# Shaping a nanobody against a phage integrase domain

The surface this nanobody covers is largely acidic, with a helical stretch that mixes carboxylates and hydrophobic side chains, and neighboring loops that expose backbone. It belongs to a phage integrase N-terminal SAM-like domain-containing protein from Haloarculaceae. All structures and changes in binding described here come from computation, not experiment.

Target sequence: MDLDDRLSEYEAILKYFDEKESSLSDDVLELNQRVLRFFFIEAFPDLSPKETTTEHVRDFLSQLDERDLKHSSKRRYLEVLSAFFSYSLRDEDIGAISFNPPGIVLKTYPRKPESEQ

Starting nanobody: DVQLVESGGGLVQAGGSLRLSCAASGFTFSKYIMYWGRQAPGKGREWVSGITASGRYAAYASSVKGRFTISRDNAKNTLYLQMNNLKPEDTALYYCVKKNGAGGGRLRDVSYFDYWGQGTQVTVSS

Structure prediction before any mutation:
């Protein structure tokens, strides 16, 4: 799979895809690239993975609301981001990433939208 | 202890080729992104190339792209740099580089390079 050149500039992202290429389907790899590109290239173009905070993640959700993404799509984006940070936390080469901001936000993110409760 | 030992440098005429090697020990080589850096006399450290743990992805400084090829052999704990069409401006002390958890930033950012080898001198004459 060809990574976006702007994503391949980040060590944590390169290492994530280098590790996951052999274990994930092409469809899942494409979803991961799309979500990471949207977060790190489009929404926060000067933000590196080690600088990510829960505030960035909440801001991202607001930006997704402005684009009329469905609740299930927003939740899926959070799940992809959380998986990336969970991997990075455990990798001894990427040790500057010390917590999982999207995972923290996901814990309080309802499974169903307010309109369906 | 992490040890990185570079070899294969020397004196070469412009247009020539050299192949650098880096023997790594003291860590699980196959788990880490590895890098080549260089330092010319009187200048700061410069990122040259990086390669992922599996060897699947590699990246290069614009000044060397198309002329240099990074590779690794994880069974031999060895990193390589094939340098072709060498130019006088490639003259530098070349270092094998490993990060130790202080990274997580950009590939080309040398301020996060934690371990440098002793270096091997490459001198390109006109």
């Amino acid at each position: 799979m060809d990574l976006d050149d702007r994503l391949s500039e980040y060590e944590a992202i390169l290492k994530y895809f280098d590790e996951k290429e052999s274990s994930l389907s092409d469809d899942v790899l494409e979803l991961n690239q799309r979500v990471l590109r949207f977060f790190f290239i489009e929404a926060f173009p000067d933000l590196s993975p080690k600088e990510t905070t829960t505030e960035h993640v909440r801001d991202f959700l607001s930006q997704l609301d402005e684009r009329d993404l469905k609740h299930s799509s927003k939740r899926r984006y959070l799940e992809v981001l959380s998986a990336f940070f969970s991997y990075s936390l455990r990798d001894e080469d990427i040790g500057a990433i010390s917590f999982n901001p999207p995972g923290i936000v996901l814990k309080t993110y309802p499974r169903k939208p307010e309109s369906e409760q | 202890d992490v040890q990185l030992v570079e070899s294969g440098g020397g004196l070469v005429q412009a247009g020539g080729s050299l192949r650098l090697s880096c023997a790594a020990s003291g860590f699980t080589f196959s788990k880490y992104i590895m890098y080549w850096g260089r330092q010319a006399p009187g200048k700061g450290r410069e990122w040259v190339s990086g390669i992922t743990a599996s060897g699947r992805y590699a990246a290069y400084a614009s000044s060397v792209k198309g002329r240099f090829t990074i590779s690794r052999d994880n069974a031999k704990n060895t990193l390589y740099l094939q340098m072709n069409n060498l130019k006088p401006e490639d003259t530098a002390l070349y270092y094998c580089v490993k990060k130790n958890g202080a990274g997580g930033g950009r590939l080309r950012d040398v301020s996060y390079f934690d371990y440098w080898g002793q270096g091997t001198q490459v001198t390109v004459s006109s």

Residues are numbered sequentially along each chain, without an antibody numbering scheme. Initially, the nanobody's CDR1 meets the target's Glu11, Lys15, Glu92 and Asp93. CDR2 lies against the target's Leu14, Phe17, Asp18 and Glu21, while CDR3 reaches its Glu9, Tyr10, Glu11, Lys50 and Ala96.

Every substitution is in the nanobody. Each candidate is built from and compared with the parent, meaning the best design so far.

## Candidate 1

What does Y32H/I33T/K99T do to predicted binding?

Result: The candidate ranks about level with the parent, which stays. In CDR1, His32 hydrogen-bonds to the target's Asp93 where tyrosine bonded to Glu92, and Thr33 gives up isoleucine's contacts with Glu11 and Asp93. In CDR3, Thr99 replaces a salt bridge to the target's Glu11 with a hydrogen bond. New contacts elsewhere, including one from the binder's Lys65 to the target's Asp5, may offset these losses.

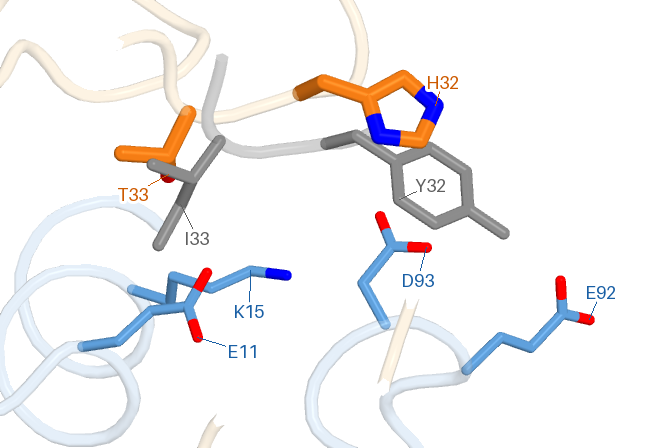
I33T and Y32H near the target's Glu11, Lys15, Glu92 and Asp93, with old side chains gray, new ones orange and target residues blue. Each close-up shows one of several predicted models, with close polar atoms joined by dashes; the text follows the consensus of the predictions, so the two can differ.

## Candidate 2

How does K31Y/I33G/G105Y/Y112D fare?

Result: It ranks far worse and cannot be placed reliably on the target. In the parent, Ile33 rests against the target's Glu11, and the backbone of Gly105 hydrogen-bonds to that same residue. Stripping one side chain while enlarging the other could disturb this arrangement, but without a trustworthy model the cause remains open.

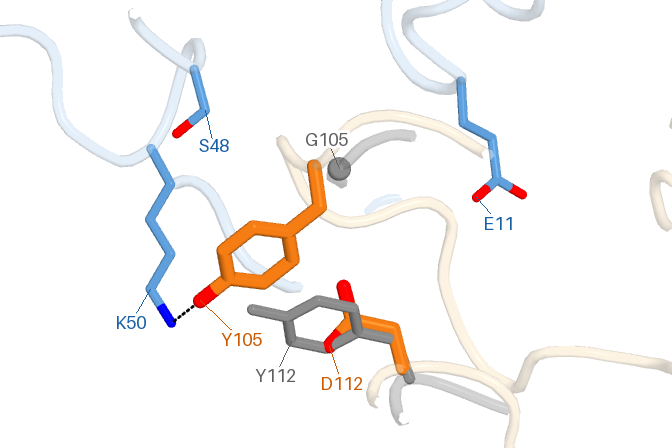
G105Y and Y112D with the target's Glu11, Ser48 and Lys50.

## Candidate 3

What follows from G103N/R106K/Y112F, all in CDR3?

Result: Predicted binding is essentially unchanged, and the parent is kept. Asn103, like glycine, only grazes the target. Lys106 stays against the target's Tyr10, trading a hydrogen bond there for a salt bridge to Glu9. Phe112 lacks the hydroxyl that bonded to the target's Lys50, so that bond appears dispensable in this combination.

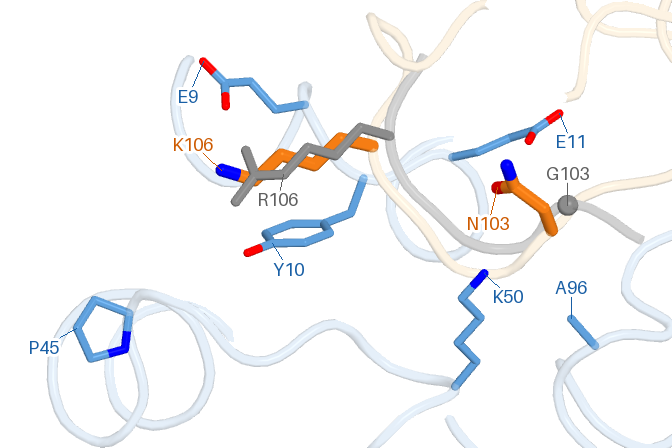
R106K and G103N with the target's Glu9, Tyr10, Glu11 and Lys50.

## Candidate 4

Where does S54G/G103R/G105L/Y112F rank?

Result: It is a far poorer predicted binder, with no dependable binding geometry. The substitutions remove the CDR2 serine hydroxyl that bonds to the target's Asp18 and put large side chains on two CDR3 glycines. Lost bonding and a crowded or stiffened loop are both plausible explanations.

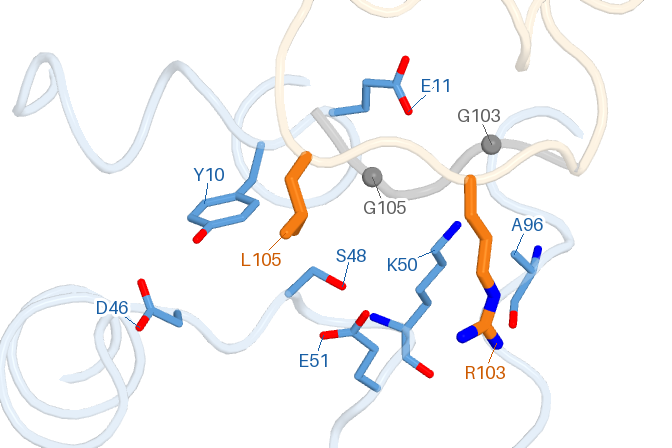
G103R and G105L, laid onto the parent's pose, near the target's Tyr10, Glu11, Ser48 and Lys50.

## Candidate 5

What happens when CDR1 receives K31Y/Y32R/I33V?

Result: The combination is predicted to weaken binding. Arg32 forms a salt bridge with the target's Asp93, but the tyrosine's hydrogen bond to Glu92 goes. Tyr31 loses a backbone bond to the target's Lys15, and Val33 leans on Lys15 instead of contacting Glu11 and Asp93. The new charge pair apparently cannot make up for these losses.

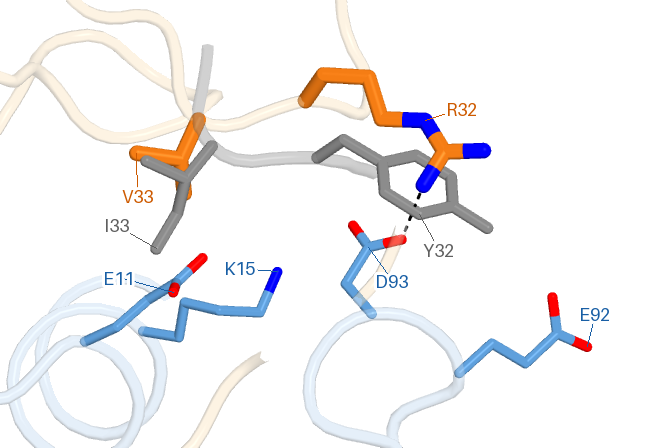
I33V and Y32R beside the target's Glu11, Lys15, Glu92 and Asp93.

## Candidate 6

How does Y32H/I33F/A53P/G103M compare with the parent?

Result: It ranks better and becomes the new parent. The ring of Phe33 spreads across the target's Glu11, Leu14 and Lys15. Where glycine made little contact, Met103 lies against the target's Glu11 and Asp93 and forms backbone hydrogen bonds with Gly95 and Ala96. His32 and Pro53 make only glancing contact.

Even charged residues have nonpolar stems that a ring or flexible chain can cover. That added coverage is a likely contributor, though none of the substitutions is tested alone.

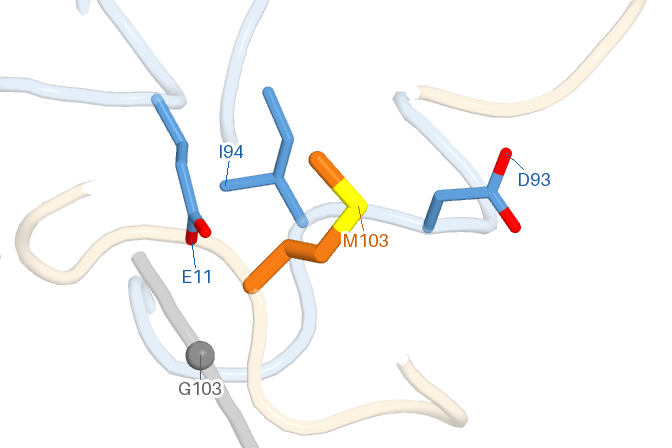
G103M with the target's Glu11, Asp93 and Ile94.

## Candidate 7

What is the effect of S54K/K99R/G105M?

Result: Binding is predicted to diminish. Lys54 reaches the target's Glu19 but gives up serine's side-chain hydrogen bond to Asp18. Arg99 preserves the salt bridge to the target's Glu11, and Met105 keeps its backbone bond there without adding contacts. Nearby, the binder's Met103 and Gly104 each lose backbone bonding, suggesting a less well seated CDR3.

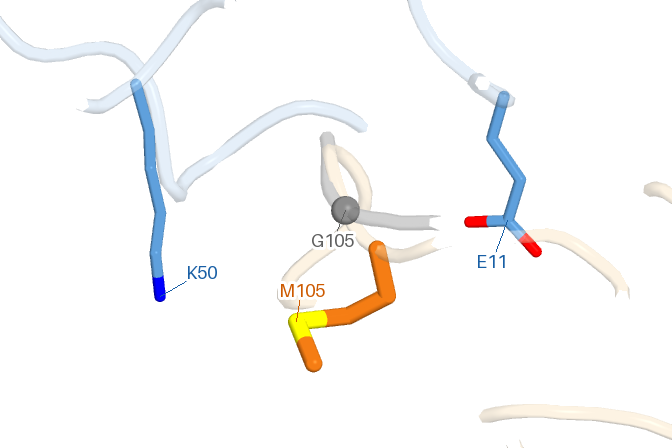
G105M near the target's Glu11 and Lys50.

## Candidate 8

What does Y57N/Y112L change?

Result: The pair is predicted to weaken binding greatly. Tyr57 in CDR2 covers the target's Leu3, Leu14, Phe17 and Asp18 while hydrogen-bonding to Glu21. Asparagine bonds to Asp18 and Glu21, but of the hydrophobic residues it touches only Leu14. Since Tyr112 is scarcely in contact in this parent, losing the ring at 57 is the likelier cause.

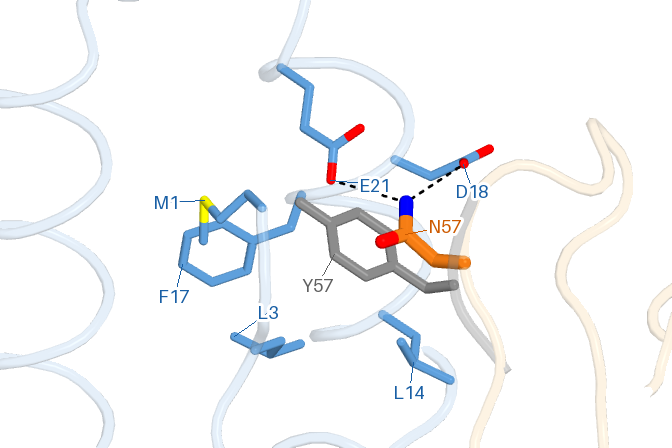
Y57N with the target's Leu3, Leu14, Phe17, Asp18 and Glu21.

## Candidate 9

How does the design respond to Y35Q/P53Q/R56K/R108M?

Result: It ranks worse. In CDR2, Gln53 settles against the target's Asp18 and Lys56 gains a salt bridge to Glu21. However, Gln35 loses tyrosine's hydrogen bond to the target's Glu11, Met108 loses the salt bridge to Glu9, and the binder's Met103 slips off Glu11 and Asp93. The loosening around Glu11 may outweigh the CDR2 gains.

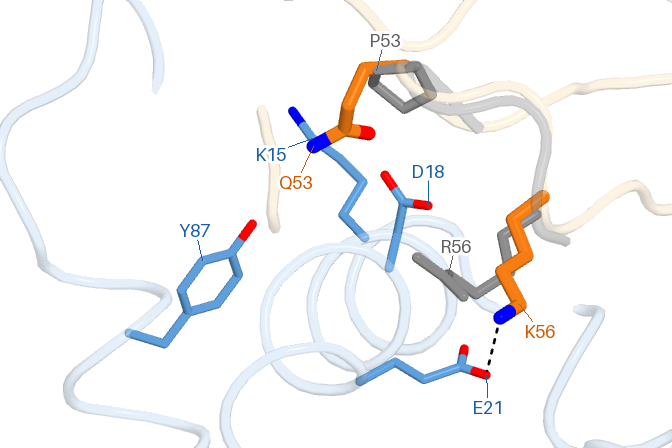
R56K and P53Q with the target's Lys15, Asp18 and Glu21.

## Candidate 10

What comes of G104D/R106K in CDR3?

Result: This is a poorer predicted binder. Asp104 pairs with the target's Lys50, but glycine's backbone bond to Glu11 disappears. Lys106 keeps only its packing against the target's Tyr10, without arginine's hydrogen bond or its salt bridge to Glu9. Lysine was tolerated in candidate 3, where it did reach Glu9, so its effect may depend on the surrounding loop.

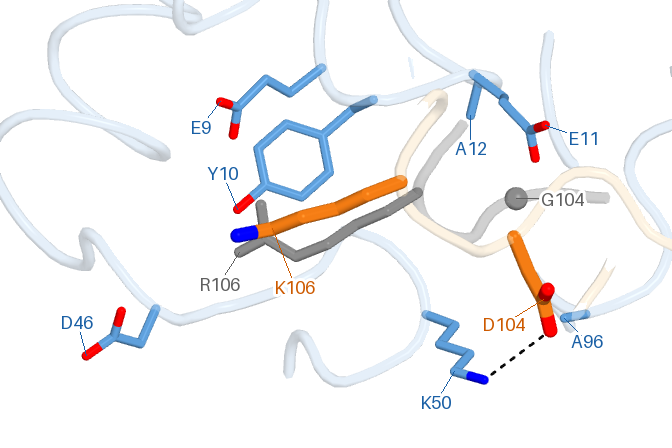
G104D and R106K near the target's Glu9, Tyr10, Glu11 and Lys50.

## Candidate 11

How does G104Y/G105R/R106E perform?

Result: It is predicted to diminish binding. Arg105 finds the target's Tyr10, Asp46 and Ser48, but both former glycine positions lose their backbone bonds to Glu11. Glu106 puts a negative charge beside the target's Glu9, where arginine made a salt bridge. Repulsion and a reshaped loop probably both contribute.

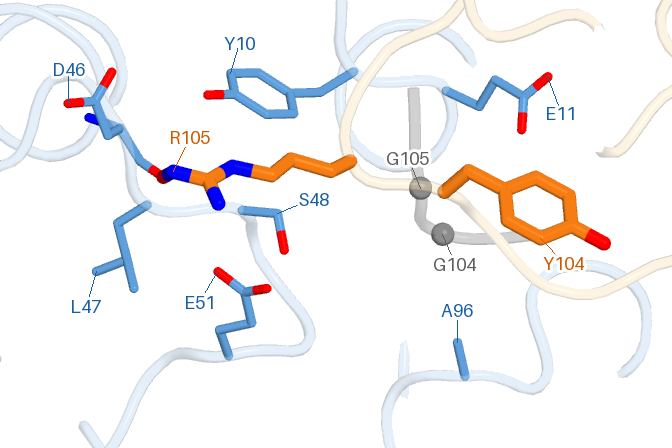
G105R and G104Y with the target's Tyr10, Glu11, Asp46 and Ser48.

## Candidate 12

What does K31Y/A102H/M103L bring?

Result: The ranking hardly moves, so the parent stays. Tyr31 remains as peripheral as lysine. His102 gains a backbone bond to the target's Asp93, and Leu103 keeps methionine's contacts while extending to Lys15 and Ile94. Leucine seems a workable alternative here, although the contacts do not explain why these additions bring no gain.

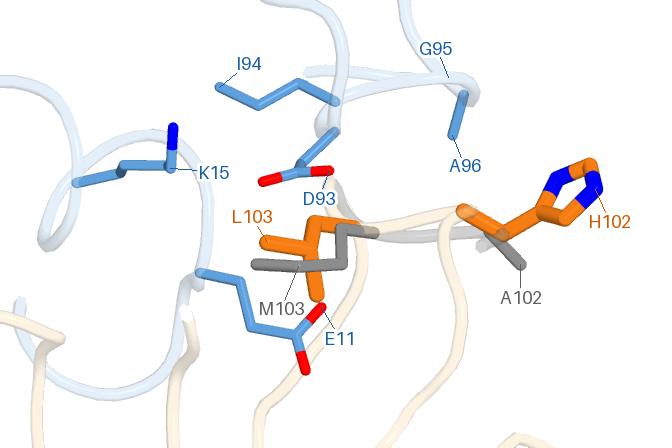
M103L and A102H beside the target's Glu11, Lys15, Asp93 and Ile94.

## Candidate 13

Where does P53L/Y57H/Y112F leave the design?

Result: It ranks worse than the parent. His57 retains the hydrogen bond to the target's Glu21 but no longer covers Leu3, Leu14 or Phe17. Leu53 makes only light contact, and Phe112 none that lasts. As with asparagine at 57, polar bonding seems unable to replace tyrosine's hydrophobic coverage.

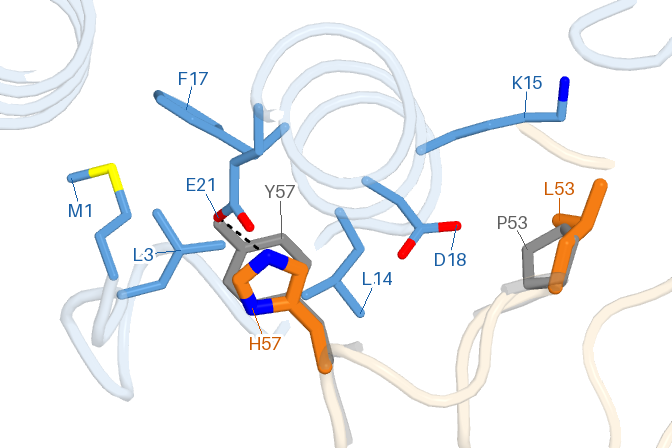
Y57H and P53L with the target's Leu3, Leu14, Phe17, Asp18 and Glu21.

## Candidate 14

What happens with M103G/G104F/G105F/R108S?

Result: Predicted binding weakens. Phe104 makes broad new contact with the target, including Tyr10, Ile13, Phe40 and Pro49. Yet Gly103 abandons methionine's contacts with the target's Glu11, Asp93, Gly95 and Ala96, Ser108 loses the salt bridge to Glu9, and Phe105 adds nothing. A well-packed ring evidently need not pay for what the rest of a loop gives up.

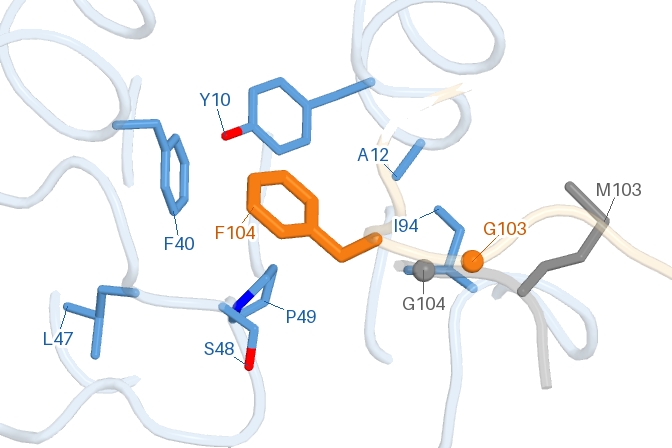
G104F and M103G near the target's Tyr10, Ala12, Phe40, Pro49 and Ile94.

## Candidate 15

How does R106K/L107H rank?

Result: The candidate is a poorer predicted binder. His107 preserves leucine's contacts with the target's Glu9, Glu11 and Leu14 and adds a bond to the Ser8 backbone. Lys106 keeps the salt bridge to the target's Glu9 but loses the hydrogen bond to Tyr10. Backbone bonds from the binder's Met103 and Gly104 also vanish, which may matter more than the local gain.

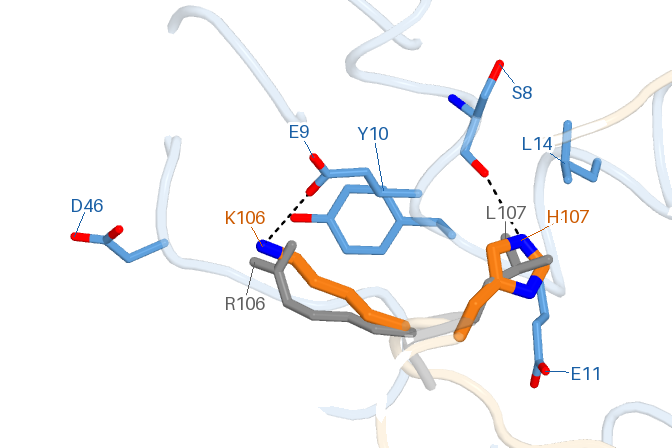
L107H and R106K with the target's Ser8, Glu9, Tyr10, Glu11 and Leu14.

## Candidate 16

What is the outcome of S54G/A59S/L107R?

Result: It ranks far worse. Gly54 keeps only the backbone bond to the target's Asp18, and Ser59 loses alanine's contact with Ser8. Arg107 gains a salt bridge to the target's Glu9 but leaves Leu14, while the binder's Met103 loses part of its hold. Losing both the hydroxyl at 54 and nonpolar packing at 107 could account for the drop.

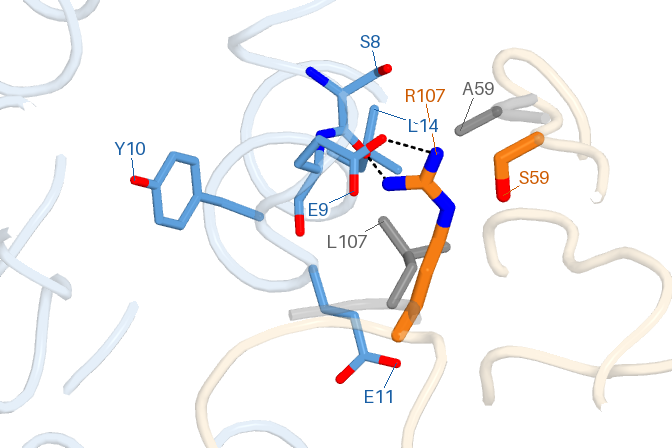
L107R and A59S near the target's Ser8, Glu9, Glu11 and Leu14.

## Candidate 17

What does K99V/R108P do in CDR3?

Result: It is predicted to boost binding and takes over as parent. Salt bridges to the target's Glu11 and Glu9 both disappear, and neither new residue makes firm contact. Meanwhile, the binder's His32 settles against the target's Glu92 and Asp93, hydrogen-bonding to the latter.

The contacts do not fully explain the gain. Valine and proline both restrict the backbone and might hold CDR3 in a favorable shape. That would fit the lack of improvement in candidates carrying flexible methionine or serine at 108.

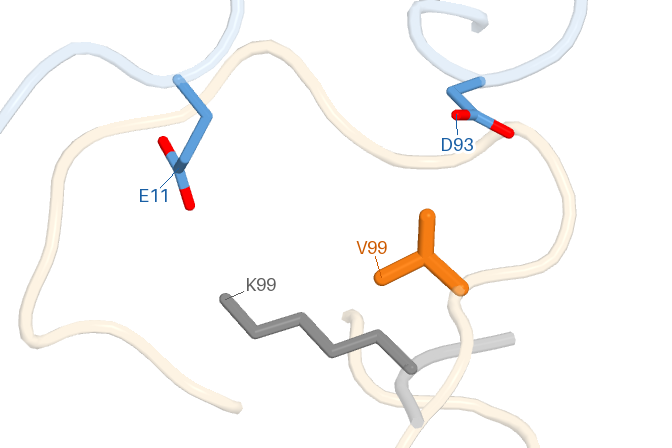
K99V with the target's Glu11 and Asp93.

## Candidate 18

How does Y35R/S54T/A102N affect the interface?

Result: These substitutions are predicted to strengthen binding and are carried forward. Arg35 replaces a hydrogen bond to the target's Glu11 with a salt bridge, perhaps taking over the former role of Lys99, and the binder's framework Trp47 now bonds to Glu11 too. Thr54 keeps serine's hydrogen bonds to the target's Asp18 and adds packing. Asn102 extends backbone bonding from the target's Asp93 to Ile94. Any of the three could contribute.

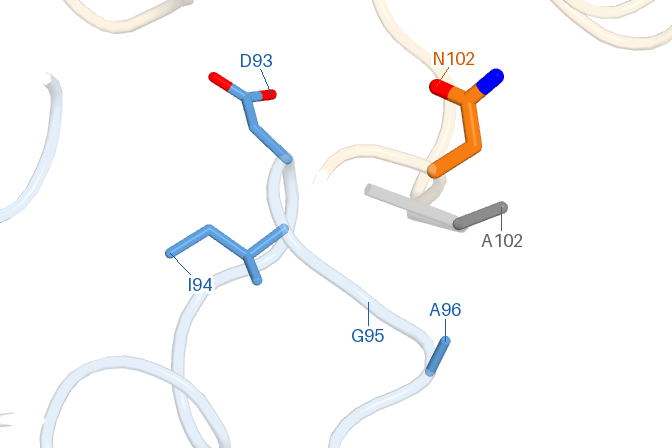
A102N beside the target's Asp93, Ile94, Gly95 and Ala96.

## The resulting design

Candidate 18 is the best overall. It carries Y32H/I33F/Y35R/A53P/S54T/K99V/A102N/G103M/R108P, ranks far better than the starting nanobody, and has a confidently predicted interface.

Final sequence: DVQLVESGGGLVQAGGSLRLSCAASGFTFSKHFMRWGRQAPGKGREWVSGITPTGRYAAYASSVKGRFTISRDNAKNTLYLQMNNLKPEDTALYYCVKVNGNMGGRLPDVSYFDYWGQGTQVTVSS

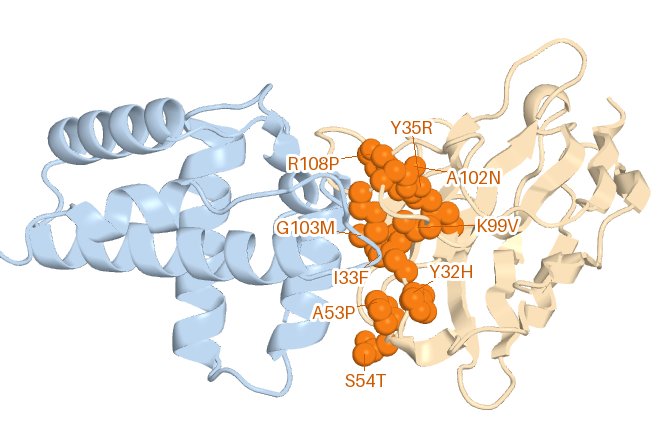
The whole final complex, with the target pale blue, the binder pale orange and side chains that differ from the start as orange spheres.

## What this target wants from a binder

Because substitutions come in groups, these preferences are inferences. Around the target's Glu11, the predictions favor a positive partner, supplied by Arg35, and substantial nonpolar side chains at binder positions 33 and 103. Phe33 and Met103 also cover the target's Lys15 and Asp93. His32 and the backbone of binder residues 101 to 103 hydrogen-bond to the target's Asp93–Ile94 loop segment.

In CDR2, the predictions favor tyrosine at 57, whose ring covers the target's Leu3, Leu14 and Phe17 while its hydroxyl reaches Glu21. Small hydroxyl-bearing residues at 52 and 54 suit the target's Asp18. In CDR3, they favor Arg106 beside the target's Glu9 and Tyr10, leucine at 107, and the pairing of Val99 with Pro108.

They disfavor replacing the glycines at 104 and 105, shrinking Tyr57, removing the hydroxyl at 54, or placing an acid next to the target's Glu9. Despite this acidic surface, an extra salt bridge is not expected to help when it costs packing or backbone hydrogen bonds.